Mutations in a nanobody designed against a DUF1636 domain-containing protein

Target, a DUF1636 domain-containing protein from Rhodospirillales: MTHTLFVCTTCKRGPTEAPLGPGLIDDLADAGLPADFQVIGTACMSNCTRPLSVALSAPGKATYMLAEIDPAEDRAALVELAQIYAAKPDGQTKLLERPKAIRRKIIGRIPAQPS

Starting nanobody, numbered sequentially along the chain: EVQLLESGGGLVQAGDSLRLSCAASGRTSSIGVRGWFRQAPGKEREFVAAIWWDVGYTYYADSVKGRFTISRDNAKNTVYLQMNSLKPEDTAIYYCAARDRYYYGRSDRPDGYNYWGQGTQVTVSS

All structures and effects on binding described here are computational predictions, not measurements.

(1) Tyr102→Thr + Ser107→Ala is predicted to diminish binding greatly. In the starting nanobody, CDR3 residue Tyr102 packs against target Ile40, and Ser107 hydrogen-bonds to target Asp26 through both backbone and side chain. The variant gives up a ring and the serine hydroxyl, and cannot be placed reliably on the target. The starting design remains the running best.

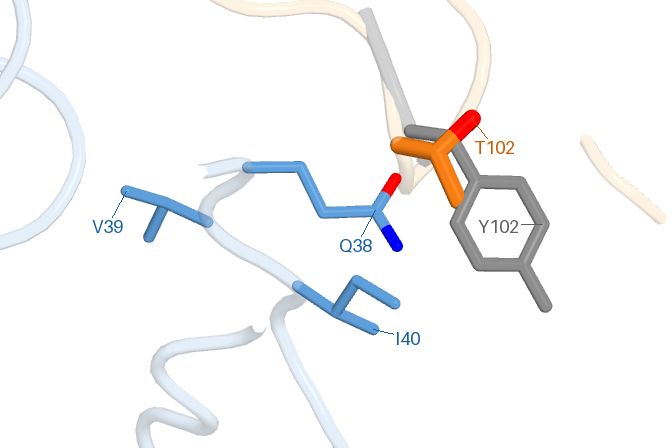
Tyr102→Thr near target Gln38, Val39 and Ile40, with the old side chain gray, the new one orange and target residues blue. Each close-up shows one of several predicted models, with close polar atoms joined by dashes; the text counts only contacts that most of the models share.

(2) Val33→Ile + Tyr104→Ser is expected to leave binding about unchanged and is not kept. Position 33, in CDR1, makes no steady contact with either side chain. Tyr104 hydrogen-bonds to the backbone of target Leu28 and packs against Ala29 and Val39, whereas serine only grazes Gln38 and Val39. Nanobody Arg106 also loses its salt bridge to target Asp30. Neither this bridge nor the tyrosine appears essential.

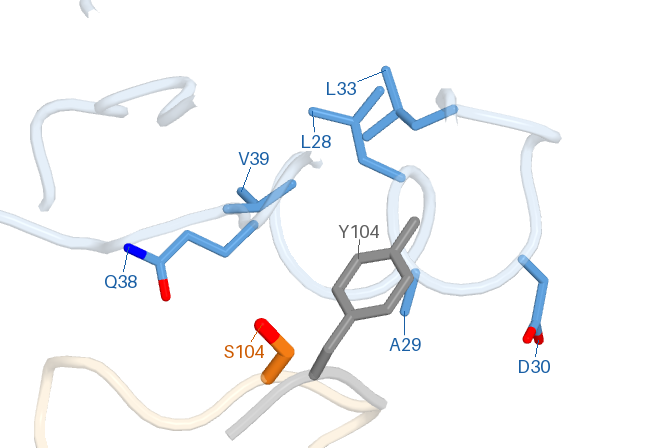
Tyr104→Ser beside target Leu28, Ala29, Gln38 and Val39.

(3) The variant Val55→Gly + Tyr57→Phe + Tyr104→Leu + Arg106→Val is expected to be a weaker binder than the running best. In CDR2, Val55 rests on target Thr9 and Thr10, and Tyr57 on Ala18, Pro19 and Pro22. Arg106 forms salt bridges with target Asp27 and Asp30, which valine cannot do. With these positions and Tyr104 all altered, no dependable pose emerges, and no single cause can be assigned.

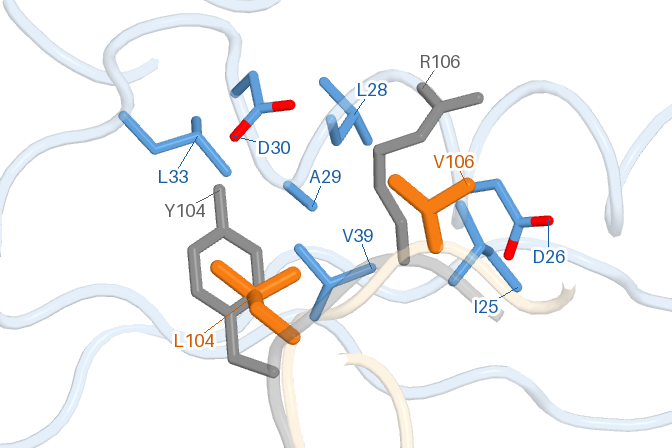
Tyr104→Leu and Arg106→Val near target Asp26, Ala29, Asp30 and Val39.

(4) A large loss of binding is predicted for Tyr102→Trp + Arg106→Leu. Tryptophan brings a bulkier ring to the position facing target Ile40, and leucine offers no charge to the helix carrying Asp26, Asp27 and Asp30. Either could explain why the variant has no well-defined placement.

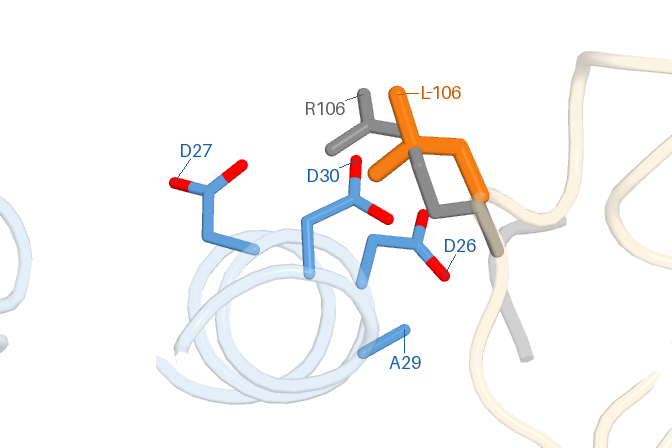
Arg106→Leu beside target Asp26, Asp27 and Asp30.

(5) Arg106→Tyr + Ser107→Glu is expected to give a much weaker binder. The pair removes the arginine's salt bridges and puts a carboxylate where serine hydrogen-bonds to target Asp26. The pose becomes uncertain, plausibly because the loop is now more negative where it meets an acidic helix.

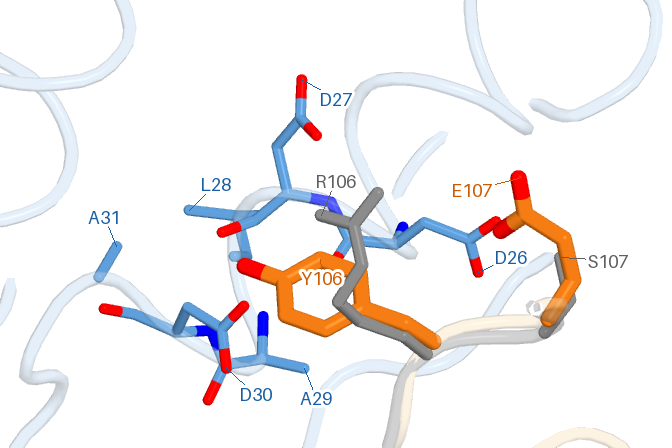
Arg106→Tyr and Ser107→Glu near target Asp26, Asp27 and Asp30, with the variant overlaid on the earlier design's pose.

(6) Tyr104→Ser + Ser107→Ala is predicted to diminish binding sharply, and no reliable complex is obtained. Because Ser104 is tolerated in variant 2, suspicion falls on Ala107, which lacks the hydroxyl that bonds to target Asp26. Variant 1 fits this reading, although the two losses here may compound each other.

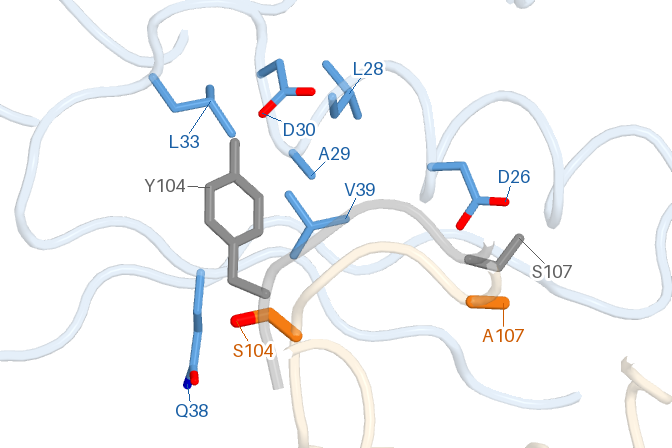
Tyr104→Ser and Ser107→Ala near target Asp26, Leu28, Ala29 and Val39.

(7) With Val55→Asp + Tyr57→Leu, the nanobody is expected to be a far weaker binder. Aspartate puts a charge where valine packs against target Thr9 and Thr10, and leucine removes the flat ring lying against Pro19 and Pro22. Prolines often pack well on aromatic rings, so both mutations may contribute to the loss of a clear pose.

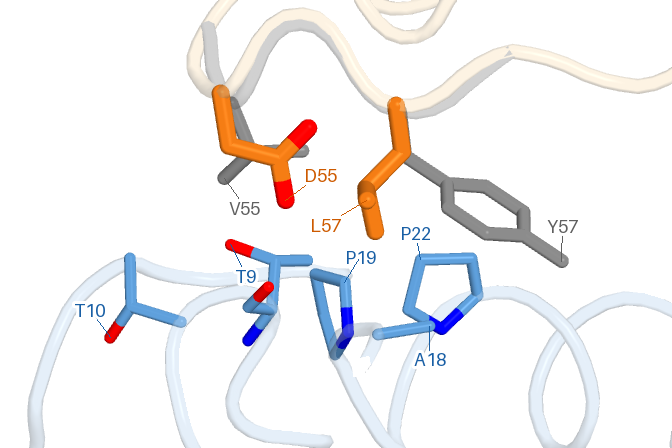
Val55→Asp and Tyr57→Leu near target Thr9, Thr10, Pro19 and Pro22, superimposed on the earlier design's pose.

(8) Gly32→Glu + Val55→Ile is predicted to boost binding and becomes the running best. Gly32 has no steady contact, while glutamate just reaches target Gly41. Ile55 packs against Thr9 but no longer Thr10. Nanobody Arg101 gains a hydrogen bond to the Gly41 backbone, which may help secure the target's strand. Against this, Tyr57 leaves target Ala18, Arg106 loses its bridge to Asp30, and nanobody Asp108 approaches the like-charged Asp26.

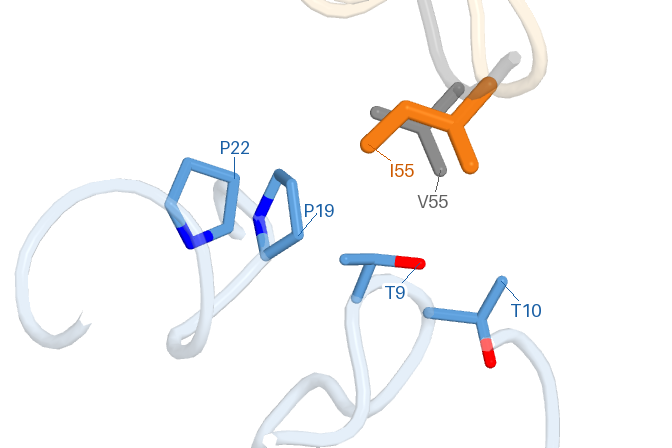
Val55→Ile among target Thr9, Thr10, Pro19 and Pro22.

(9) Relative to this new running best, Trp52→Phe + Tyr57→Met + Tyr104→Thr + Arg109→Asn is expected to be a much weaker binder. Trp52 covers target Pro22 and Ile25, Tyr57 covers Pro19 and Pro22, Tyr104 spans Leu28, Ala29, Leu33 and Val39, and Arg109 pairs with Asp30. The variant has no trustworthy pose, perhaps because it sheds aromatic surface and a salt bridge together.

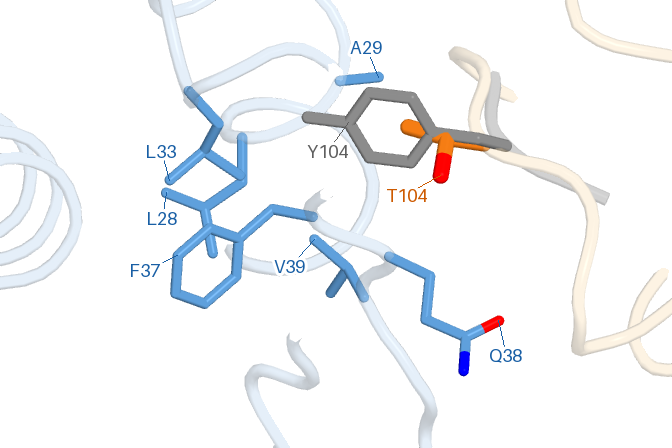
Tyr104→Thr near target Leu28, Ala29, Leu33 and Val39.

(10) Tyr59→Leu + Arg101→Lys + Tyr102→Phe + Tyr104→Thr is expected to be a stronger binder, and all four mutations are carried forward. Position 59 loses its hydrogen bond to target Asp26. Lys101 only brushes Val39 and Ile40, giving up the bond to Gly41, and Arg106 loses a bond to the Asp26 backbone. Phe102 keeps the packing on Ile40, while Thr104 packs only on Ala29. These contacts do not explain the gain, but they suggest that neither the hydroxyl at 102 nor the ring at 104 is needed.

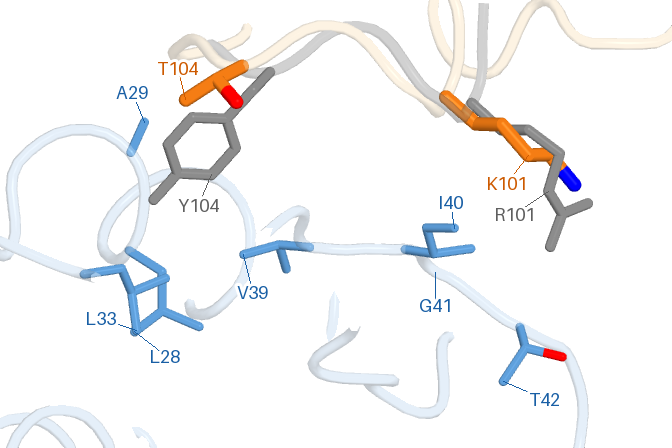
Arg101→Lys and Tyr104→Thr near target Ala29, Val39, Ile40 and Gly41.

(11) Predicted binding is greatly diminished by Phe102→Ile + Arg106→Asp. Isoleucine replaces the ring on target Ile40, and aspartate reverses the charge that pairs with target Asp27. Repulsion from the acidic helix is a likely contributor to the uncertain pose, though the two mutations cannot be separated.

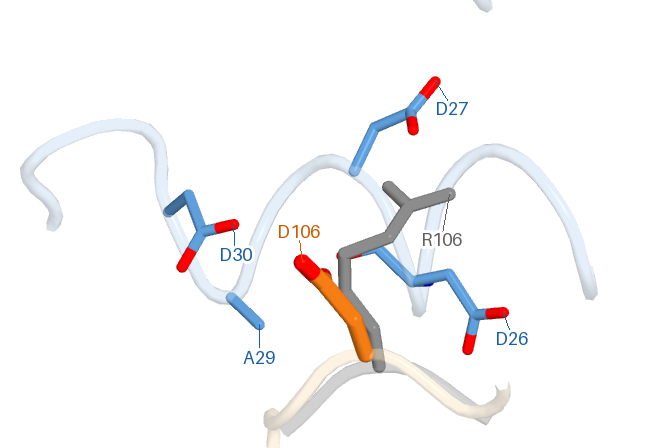
Arg106→Asp facing target Asp26, Asp27 and Asp30, with the variant laid over the earlier design's pose.

(12) Glu32→Tyr + Arg106→Asn is expected to be a far weaker binder. Tyr32 packs on target Gly41 and hydrogen-bonds to its backbone, where glutamate makes only light contact. Asn106 still packs on Asp26 and bonds to its backbone, but the salt bridge to Asp27 is gone. Neutral hydrogen bonds seem a poor substitute for that charge pair.

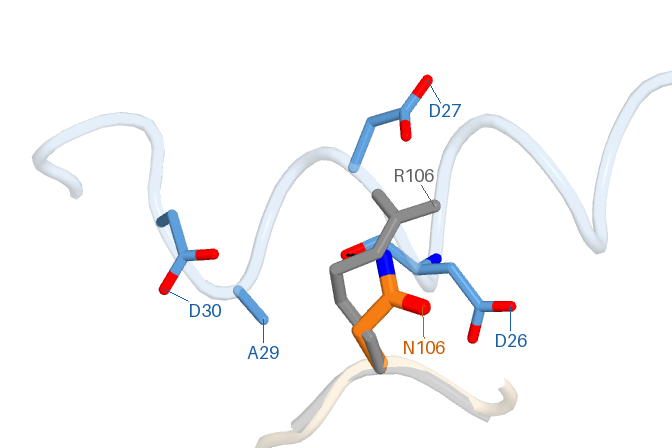
Arg106→Asn beside target Asp26, Asp27 and Asp30.

(13) Little change in binding is predicted for Arg99→Lys + Asp108→Ser, so the running best stands. Lys99 does not keep the arginine's salt bridge to target Asp26, while Ser108 removes a negative charge close to the same residue. Lys101 now packs on target Ile40, and Arg106 regains Asp30. The gains and losses may roughly cancel.

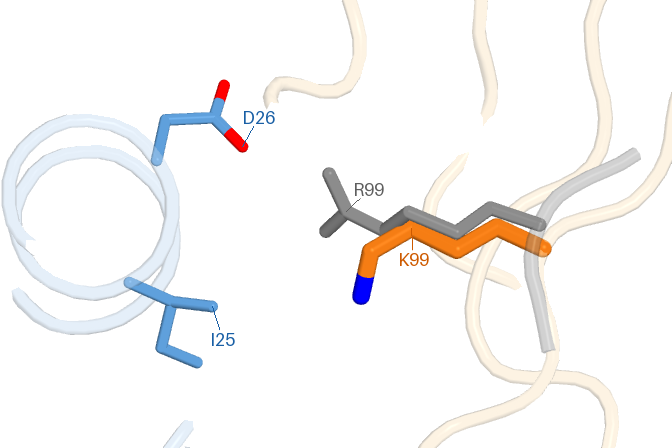
Arg99→Lys near target Ile25 and Asp26.

(14) Arg99→Asn + Gly105→His is predicted to diminish binding substantially. Asn99 loses the bridge to target Asp26, and His105 only grazes Ala29, where glycine lightly touches both residues. Nanobody Tyr103 gains packing on target Ile25, Val39 and Ile40, while Thr104 leaves Ala29. This suggests an unfavorable rearrangement of CDR3, perhaps because the loop needs glycine's flexibility or a positive charge at 99.

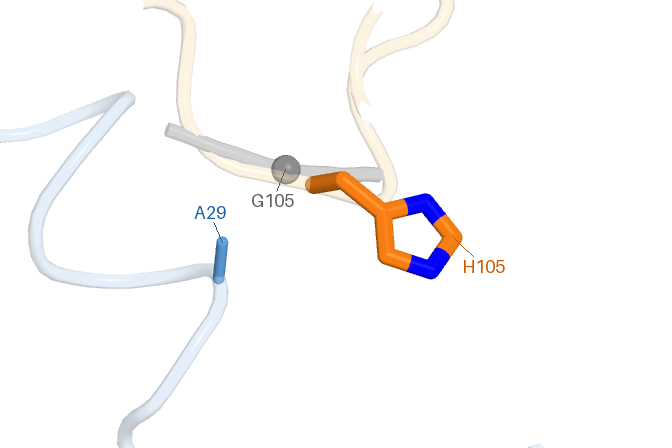
Gly105→His next to target Ala29.

(15) Thr58→Pro + Arg99→Lys is predicted to boost binding and becomes the running best. Neither new residue contacts the target steadily, and the bridge from position 99 to Asp26 is again lost. However, Ile55 gains packing on target Pro19, Tyr57 returns to Ala18, and Lys101 packs on Ile40. Since Lys99 also occurs in the neutral variant 13, proline may help by shaping CDR2, although it is not tested alone.

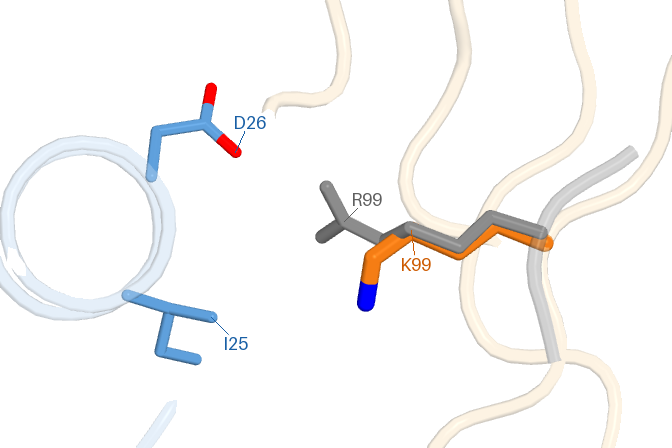
Arg99→Lys shown with target Ile25 and Asp26.

(16) Ile55→Val + Arg106→Met is expected to be a much weaker binder. Val55 keeps contact with target Pro19 and trades Thr9 for Thr10. Methionine, long but uncharged, merely skims Asp26 and Ala29. The bridge to Asp27 disappears, as does the one from nanobody Arg109 to Asp30, making lost charge pairing the likelier cause.

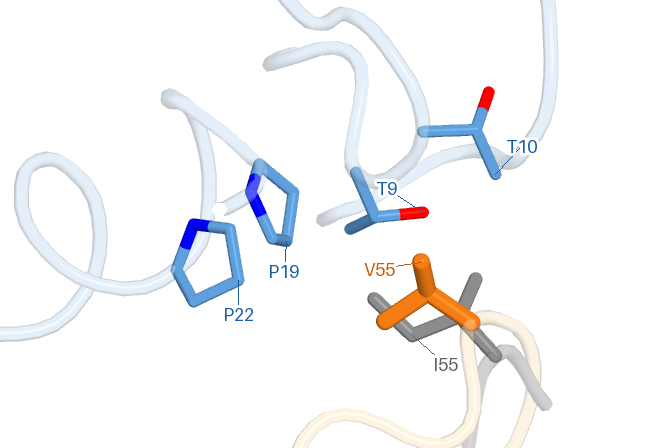
Ile55→Val among target Thr9, Thr10, Pro19 and Pro22.

(17) For Gly105→Tyr + Arg106→Leu, binding is predicted to diminish steeply, with no credible pose. A large ring replaces the glycine lying near target Asp26 and Ala29, and leucine cannot pair with Asp27. Crowding and loss of charge may both contribute.

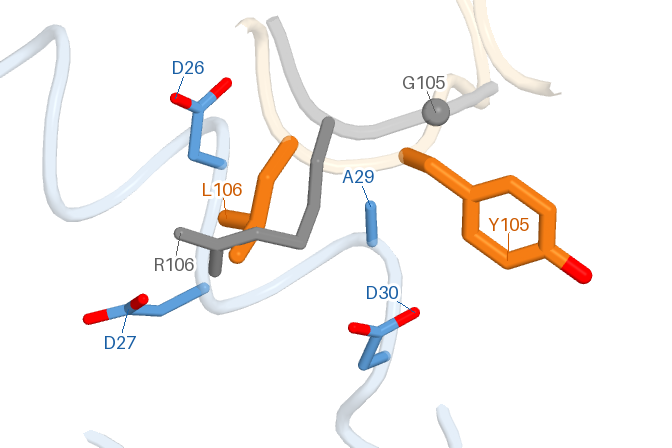
Gly105→Tyr and Arg106→Leu near target Asp26, Asp27, Ala29 and Asp30, overlaid on the earlier design's pose.

Variant 15 is the best overall. It has a confidently modelled interface and is expected to be a far stronger binder than the starting design. It carries Gly32→Glu + Val55→Ile + Thr58→Pro + Tyr59→Leu + Arg99→Lys + Arg101→Lys + Tyr102→Phe + Tyr104→Thr.

Final sequence: EVQLLESGGGLVQAGDSLRLSCAASGRTSSIEVRGWFRQAPGKEREFVAAIWWDIGYPLYADSVKGRFTISRDNAKNTVYLQMNSLKPEDTAIYYCAAKDKFYTGRSDRPDGYNYWGQGTQVTVSS

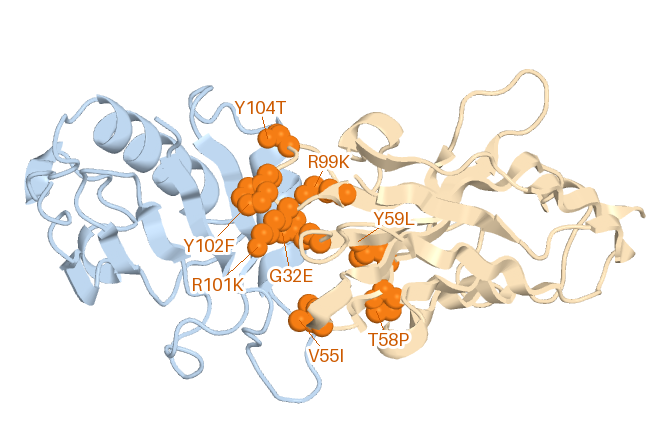
The final complex, with the target pale blue, the nanobody pale orange and side chains that differ from the start as orange spheres.

The predictions favor a binder that meets the target's acidic helix with positive charge and a small hydrogen-bonding residue: Arg106 for Asp27, Arg109 for Asp30 and Ser107 for Asp26. Every variant that replaces Arg106 or Ser107 is predicted to be weaker, although each carries other mutations too.

Around this polar center, they favor nonpolar packing. In CDR2, Trp52 and Tyr57 supply rings for target Pro19, Pro22 and Ile25, and Ile55 fits against Thr9 and Pro19, possibly aided by Pro58. On the target's strand, Phe102 covers Gln38 and Ile40, Lys101 packs on Ile40, and Glu32 bonds to the Gly41 backbone. Position 104 can be as small as serine or threonine.

The predictions argue against a neutral or acidic residue at 106, loss of the serine at 107, bulk at 105, removal of the ring at 57, and departures from phenylalanine or tyrosine at 102. Extra contacts alone do not ensure stronger predicted binding.